Variants of a minibinder against an HTH hxlR-type protein

The target is an HTH hxlR-type domain-containing protein from Methanobacteriaceae.

Target sequence: MTKIESAINNCPVELSLNLITKKWTILLIRDMFFGKTRFKEFKKNKDITNKILTKRLRELEEAELITRTENPNNANDVEYHLTEKGKSLNKIIYDLAMFTVNTDEYNVYYTEDEKRDIKELFKNKLDIS

Starting binder: ESPEKRVLRIMIADAQEHLAEVRDEIAEVDQEAEASGDRPAHQPAMAQAKGIEANLLARLAELRRQLQ

The predicted pose of the binder on its target:
Amino acid sequence: MTKIESAINNCPVELSLNLITKKWTILLIRDMFFGKTRFKEFKKNKDITNKILTKRLRELEEAELITRTENPNNANDVEYHLTEKGKSLNKIIYDLAMFTVNTDEYNVYYTEDEKRDIKELFKNKLDIS
Amino acid sequence: ESPEKRVLRIMIADAQEHLAEVRDEIAEVDQEAEASGDRPAHQPAMAQAKGIEANLLARLAELRRQLQ
């Protein structure tokens, strides 16, 4: 089997999906690009239990997409931050948002002003040129 | 069918999948509470999951109303 045929049989898209497609995972990464670092910030506006949020954050940490930093002088002072590996997902998140915004069937909930504002916000937060 | 109704169907399908996951979590917490013999210790987790179930049921009812 050639190297190219082996790569097709072990689809790179499928391998990426195994890493990032559990419920909430991409939204948590988005939140961290948007400056959220705290457990309670990640819970806001999500119907997610503490048990599941803890599990997702642990999985992201084990995948080396985020770091968990605990203040040794205050156990309640825990922060989550993207690694450089986690930051490499910026374009994927951007393109997911732009697919929705730019696809007529899916963009029915946005005014033209909102589409422009969403594009600029995501470009800024995701460091897209 | 209108684009708005197609998006509503997507939202309904997502909420249904989310509801199924929360119900699996409720069943898991219930089993852990029974196995431990300490149901009060599991009540905060159970209450949280059941609150989310109620939110999802209300969301589904509203989305289905909009689809009509």
């Amino acid at each position: 089997m050639t190297k190219i045929e082996s790569a097709i049989n072990n689809c790179p898209v499928e391998l990426s999906l195994n890493l990032i497609t559990k419920k909430w995972t991409i939204l948590l990464i988005r939140d961290m690009f948007f400056g959220k670092t705290r457990f309670k910030e990640f819970k806001k506006n999500k119907d997610i239990t503490n048990k599941i949020l803890t599990k997702r954050l642990r999985e992201l940490e084990e995948a080396e997409l985020i770091t968990r930093t605990e203040n040794p002088n205050n156990a309640n002072d825990v922060e989550y931050h993207l690694t450089e590996k986690g930051k490499s997902l910026n374009k994927i998140i951007y393109d997911l948002a732009m697919f929705t915004v730019n696809t007529d069937e899916y963009n029915v909930y946005y005014t033209e002003d909102e589409k422009r504002d969403i594009k600029e916000l995501f470009k800024n937060k995701l460091d897209i040129s | 069918e209108s684009p708005e109704k197609r998006v509503l169907r997507i939202m309904i399908a997502d909420a249904q999948e989310h509801l199924a996951e929360v119900r699996d979590e409720i069943a898991e917490v219930d089993q852990e509470a029974e196995a431990s013999g300490d149901r009060p210790a599991h009540q905060p987790a159970m209450a949280q999951a059941k609150g989310i179930e109620a939110n999802l049921l209300a969301r589904l009812a509203e989305l289905r109303r909009q689809l009509q």

All structures and binding changes described here come from computer prediction, not from laboratory measurement.

1. Problem: How would H18T, in the binder's first helix, change its engagement with the target? Solution: It strengthens predicted engagement, and this mutant becomes the current lead. H18 lies against target K23, W24 and D47 and hydrogen-bonds to the D47 backbone. T18 keeps the W24 contact and hydrogen-bonds to K23, while binder E21 gains a hydrogen bond to W24 and contact with target I52. The smaller side chain may let the helix settle more closely.

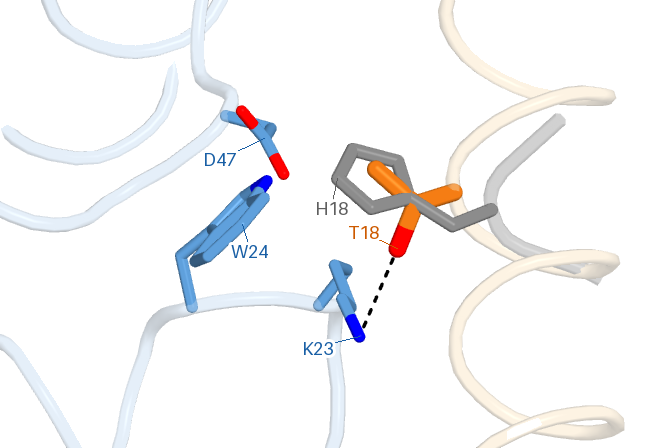
H18T beside target K23, W24 and D47, with the old side chain gray, the new one orange and target residues blue. The close-ups each come from a single predicted structure, whose polar contacts are dashed; the text counts only contacts that most of the models share.

2. Problem: Do R6K and D14Y give the binder better affinity than the current lead has? Solution: No, predicted affinity is poorer, and the lead stands. K6 preserves the arginine's salt bridge to target E105, whereas Y14 trades a salt bridge with target K23 for a hydrogen bond and packing. Losing that charge pair may matter, but neither mutation is tested alone.

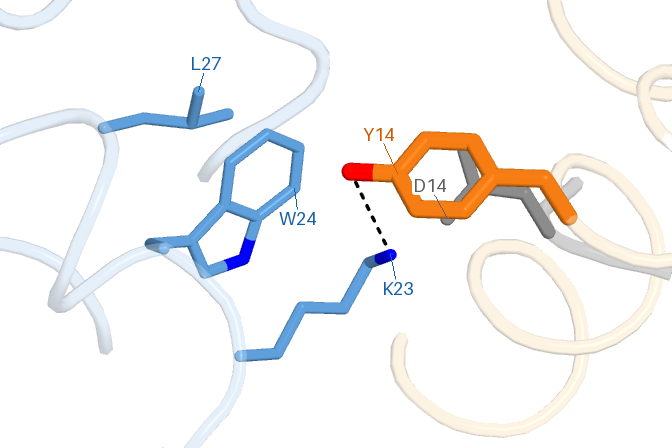
D14Y with target K23, W24 and L27.

3. Problem: Is the V7I mutant better, worse or the same as the current lead for binding the target? Solution: About the same in the prediction, so V7 stays. Both side chains rest against target Y106 and Y109, which suggests that valine already supplies enough nonpolar surface for these rings. The salt bridge from binder R6 to target E105 drops out.

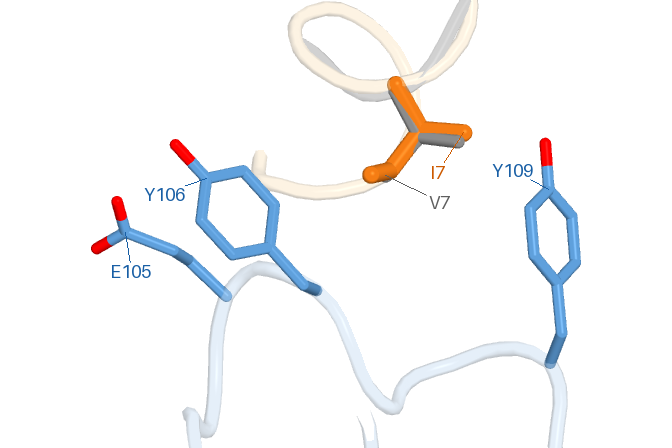
V7I near target E105, Y106 and Y109.

4. Problem: Hypothetically, would E25L with Q48N make binding worse or better? Solution: Far worse, as modelled, and neither is kept. In the lead, E25 on the first helix hydrogen-bonds to target T49 and touches target K51 and I52, while Q48 on the second hydrogen-bonds to target N50. The mutant cannot be placed reliably on the target. Asparagine may be too short to reach N50, but its effect cannot be separated from leucine's.

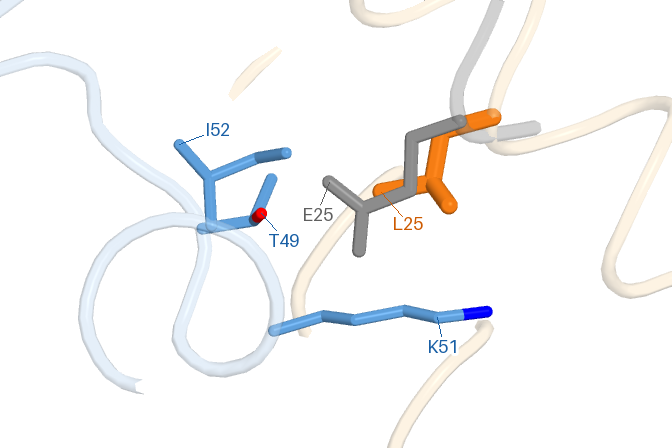
E25L with target T49, K51 and I52.

5. Problem: Determine whether binding rises after T18E. Solution: No, predicted binding falls sharply, and T18 is retained. Threonine hydrogen-bonds to target K23 and sits against W24, but the glutamate mutant has no dependable bound structure to compare. Although K23 offers a positive charge, target D47 is also nearby, so a long acidic side chain may be both crowded and repelled.

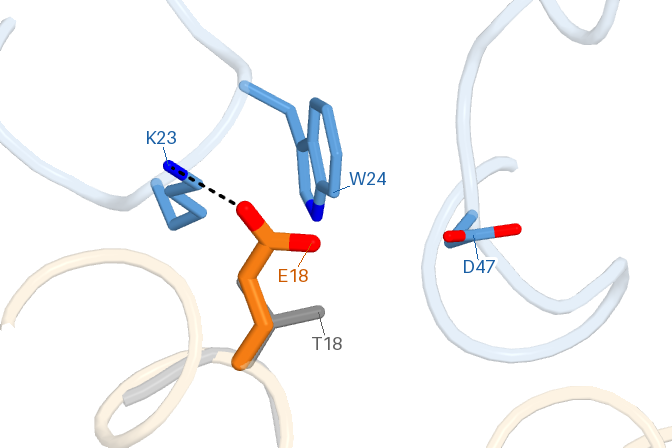
T18E among target K23, W24 and D47.

6. Problem: How would M11Q with Q48E change engagement with the target? Solution: The pair strengthens computed engagement, and both join H18T in the current lead. M11 has no consistent partner in the previous lead, whereas Q11 hydrogen-bonds to target Y109. E48 gives up glutamine's hydrogen bond to the target N50 side chain, keeps the one to its backbone and adds a salt bridge to target K43. Either new interaction could account for the gain.

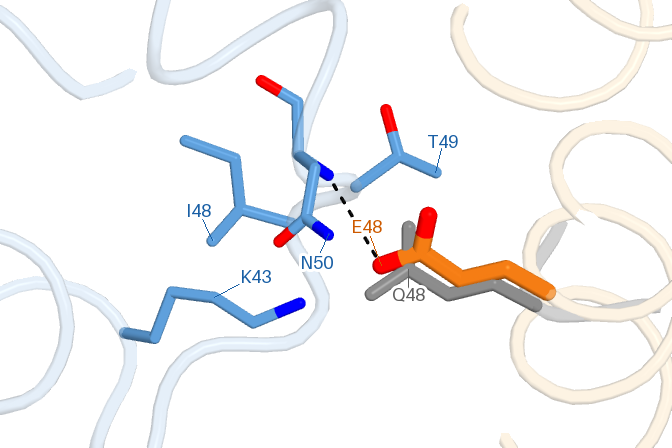
Q48E with target K43, I48, T49 and N50.

7. Problem: Do E21A and E48Q give better affinity than the current lead has? Solution: No, expected affinity is much poorer, and both are dropped. E21 hydrogen-bonds to target W24, pairs with target R56 and touches target K23 and I52; alanine maintains none of this. Q48 regains its hydrogen bond to the target N50 side chain but loses the K43 salt bridge. Both losses plausibly contribute, in unknown shares.

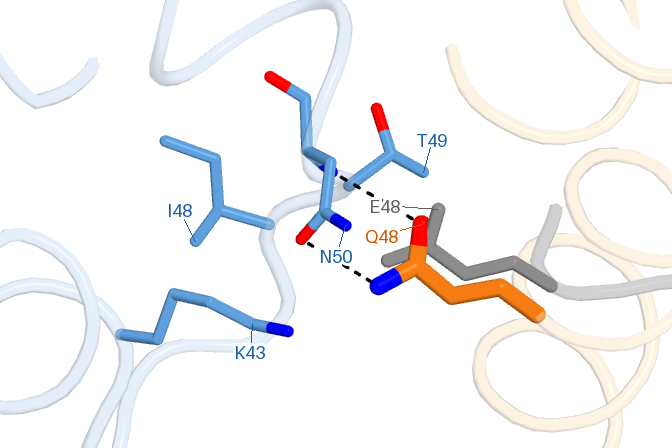
E48Q beside target K43, I48, T49 and N50.

8. Problem: Is the R59E mutant better, worse or the same as the current lead? Solution: Far worse in predicted binding, so R59 remains. This second-helix arginine only grazes target D47, but glutamate puts a negative charge close to that aspartate. Repulsion is the likely cause: a residue with little direct contact can still matter through its charge.

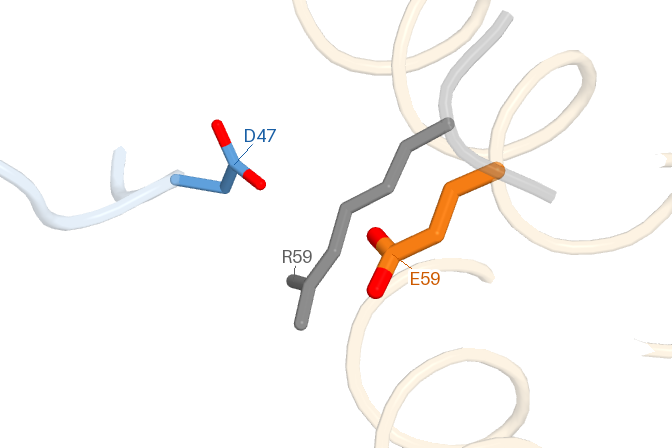
R59E and target D47.

9. Problem: Would E25K together with E48S make binding worse or better? Solution: Much worse by prediction, and the lead is unchanged. No trustworthy arrangement of the complex emerges, so the old contacts are the only guide. Serine cannot reproduce the salt bridge from E48 to target K43, and lysine at binder position 25 would bring positive charge near target K51. Either could be damaging.

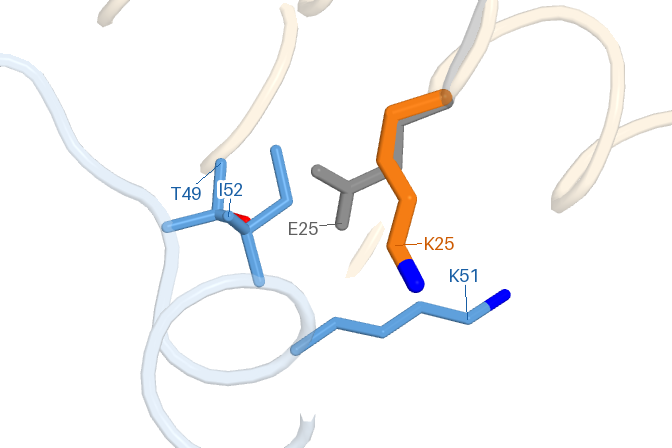
E25K, laid onto the earlier design's pose, with target T49, K51 and I52.

10. Problem: Determine whether binding rises after E25V. Solution: Yes, modelled binding rises greatly, and E25V enters the current lead. Valine gives up glutamate's hydrogen bond to target T49 but still nestles against target T49, K51 and I52. Binder T18 gains packing with target D47, as does binder E28 with K51. The patch offers a methyl group, a lysine's hydrocarbon stem and an isoleucine, so it probably suits a compact nonpolar residue better than a charge that must shed water.

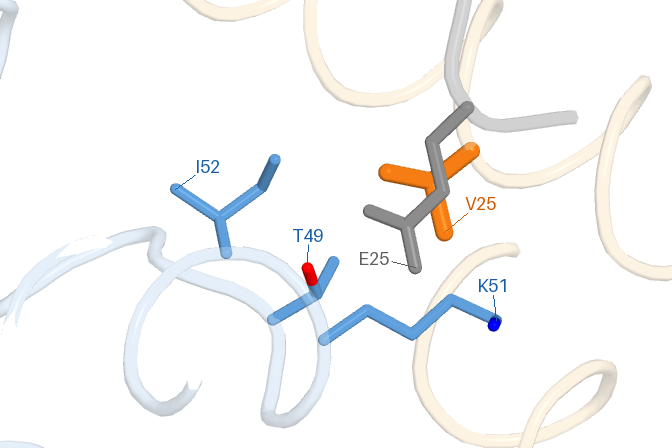
E25V among target T49, K51 and I52.

11. Problem: How would E48D and I52K, both in the binder's second helix, change engagement? Solution: They greatly weaken predicted engagement and are set aside. D48 keeps the salt bridge to target K43 and the hydrogen bond to the N50 backbone, but loses touch with T49. Binder I52 lies on target D47 and T49; lysine keeps those contacts and hydrogen-bonds to the target I48 backbone, yet brings its charge close to K43. That repulsion, the shorter acid or both may outweigh the added bond.

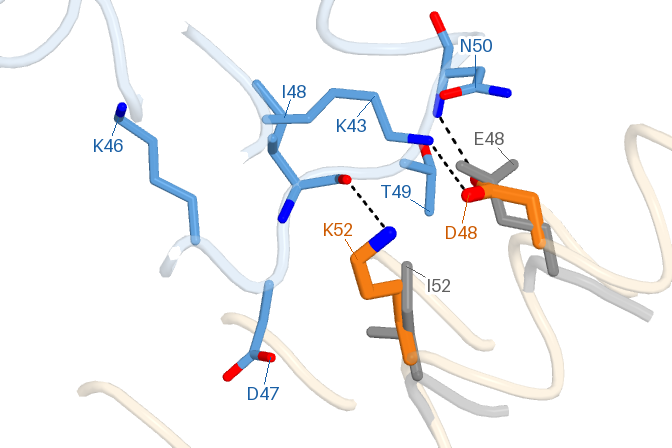
E48D and I52K with target K43, K46, D47, I48, T49 and N50.

12. Problem: Do T18D and G51A give better affinity than the current lead has? Solution: No, computed affinity is poorer, and neither carries forward. D18 turns threonine's hydrogen bond with target K23 into a salt bridge and still touches W24, but loses contact with D47. Binder position 51 has no lasting target contact either way. As with T18E, an acid near D47 may be unfavorable, though an indirect effect of alanine cannot be excluded.

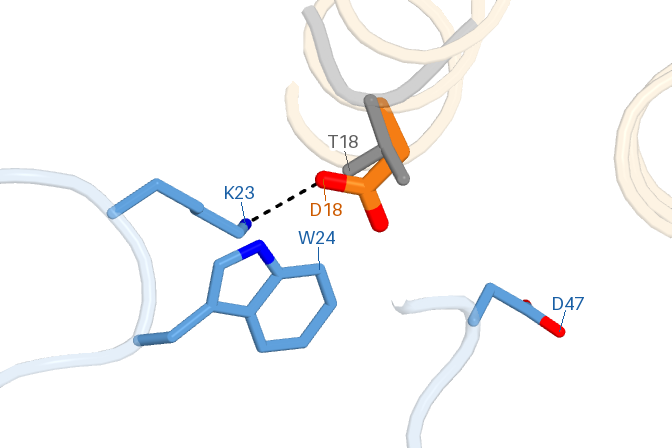
T18D beside target K23, W24 and D47.

13. Problem: Is the R6S mutant better, worse or the same as the current lead? Solution: Predicted binding is about the same, and R6 is kept. Arginine lies along target E105 and Y106, while serine touches only E105 and hydrogen-bonds to it. Elsewhere binder Q11 loses its hydrogen bond to target Y109, and binder E17 and T18 gain packing against target K23. These shifts appear to balance.

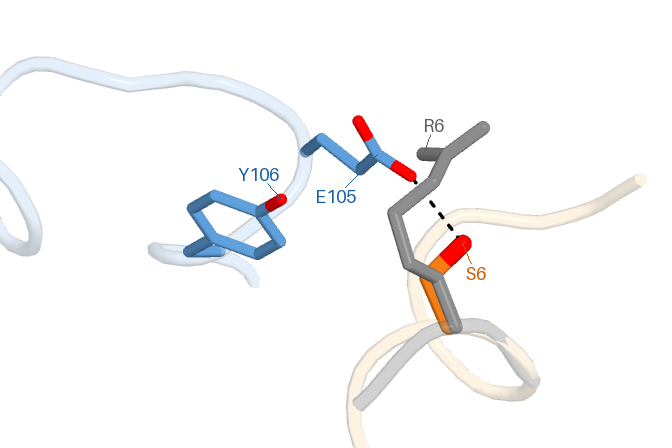
R6S with target E105 and Y106.

14. Problem: Hypothetically, would E48T make binding worse or better? Solution: Far worse, as computed, so E48 stays. Glutamate spans target K43, T49 and the N50 backbone, whereas the threonine mutant finds no convincing placement. This lone mutation shows that position 48 matters, probably because a short, neutral, branched side chain supplies neither the reach nor the charge.

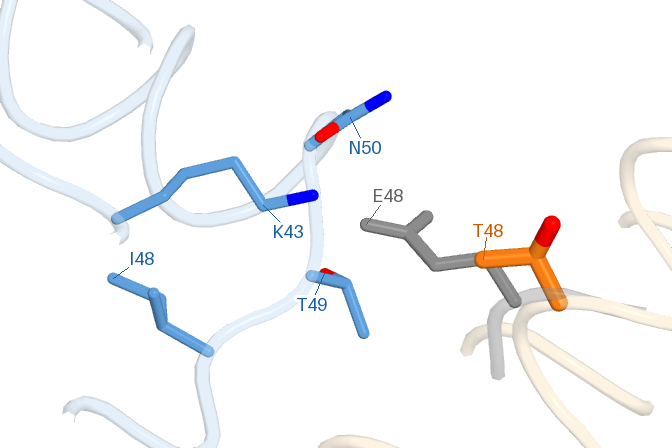
E48T near target K43, I48, T49 and N50.

15. Problem: Determine whether binding rises after E28Y. Solution: No, it is predicted to fall, and the lead stands. Binder E28 and E32, a turn apart on the first helix, both form salt bridges with target K51. Tyrosine still leans on that lysine, but the bridges disappear, along with binder V25's contact with K51. The ring seems to disturb its neighbors as well as removing a charge.

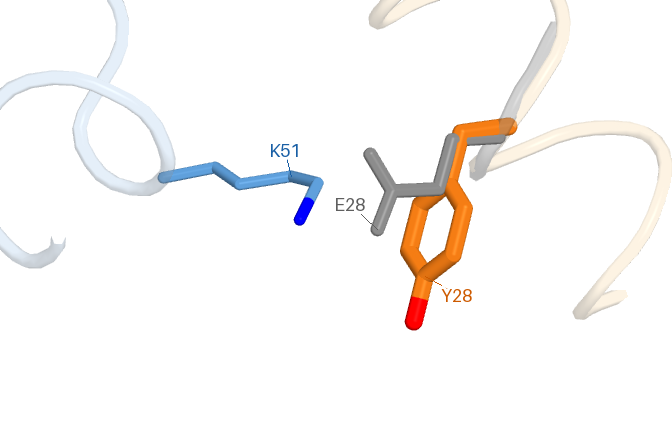
E28Y and target K51.

16. Problem: How would P3K with D14W change engagement? Solution: They leave modelled engagement about unchanged and are not adopted. P3 touches only target E105, while K3 adds a salt bridge to target D104, a hydrogen bond to the N107 backbone and contact with V108. W14 exchanges the salt bridge with target K23 for packing across K23, W24 and L27. The mutations may each be neutral or may offset one another.

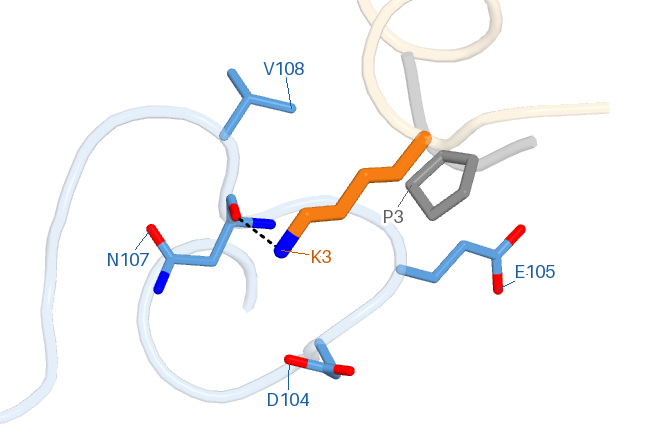
P3K with target D104, E105, N107 and V108.

17. Problem: Does P3L give better affinity than the current lead has? Solution: No, predicted affinity is poorer, and P3 remains. Near the start of the first helix, leucine extends proline's contact with target E105 to D104 and V108, while binder R6 loses contact with target Y106. The contacts do not clearly explain the decline, though a larger greasy group may suit this acidic loop poorly.

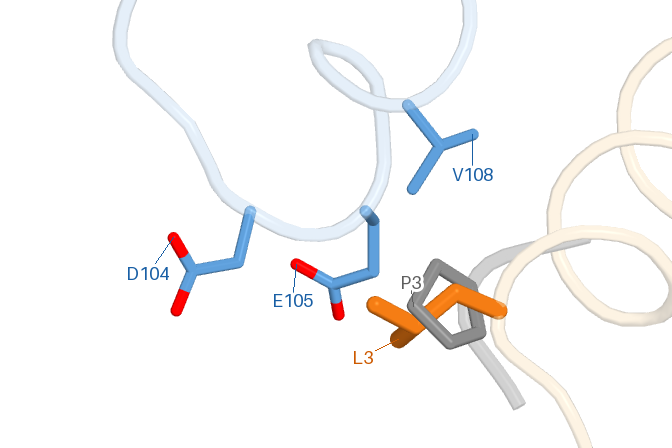
P3L beside target D104, E105 and V108.

The best design overall is mutant 10, which carries M11Q, H18T, E25V and Q48E and is predicted to bind far better than the starting binder.

Final sequence: ESPEKRVLRIQIADAQETLAEVRDVIAEVDQEAEASGDRPAHQPAMAEAKGIEANLLARLAELRRQLQ

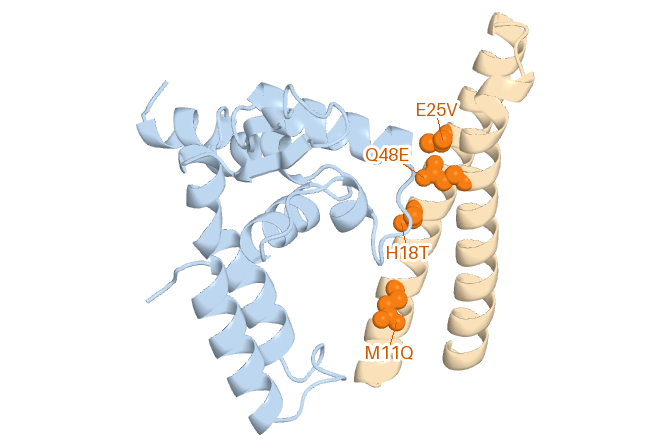
The whole final complex, with the target pale blue, the binder pale orange and side chains that differ from the start as orange spheres.

The predictions favor a binder that grips the target from K43 through I52 with both helices. At binder position 25 they favor compact, nonpolar valine against target T49, K51 and I52, with glutamates at binder 28 and 32 pairing with K51. At binder 48 they favor glutamate, which reaches both target K43 and the N50 backbone. Around target K23 and W24 they prefer small, neutral threonine at binder 18, and probably glutamate at 21. Glutamine at binder 11 and isoleucine at 52 are supported only by paired mutations.

Binder positions 6 and 7, facing the target's E105 to Y109 loop, tolerate serine and isoleucine respectively, and extra contacts from position 3 bring no evident benefit. The predictions argue against acids at binder 18 or 59 near target D47, threonine at 48, tyrosine at 28 and leucine at 3. Less certainly, they disfavor other short side chains at 48, and lysines at binder 25 or 52, close to the target's own lysines.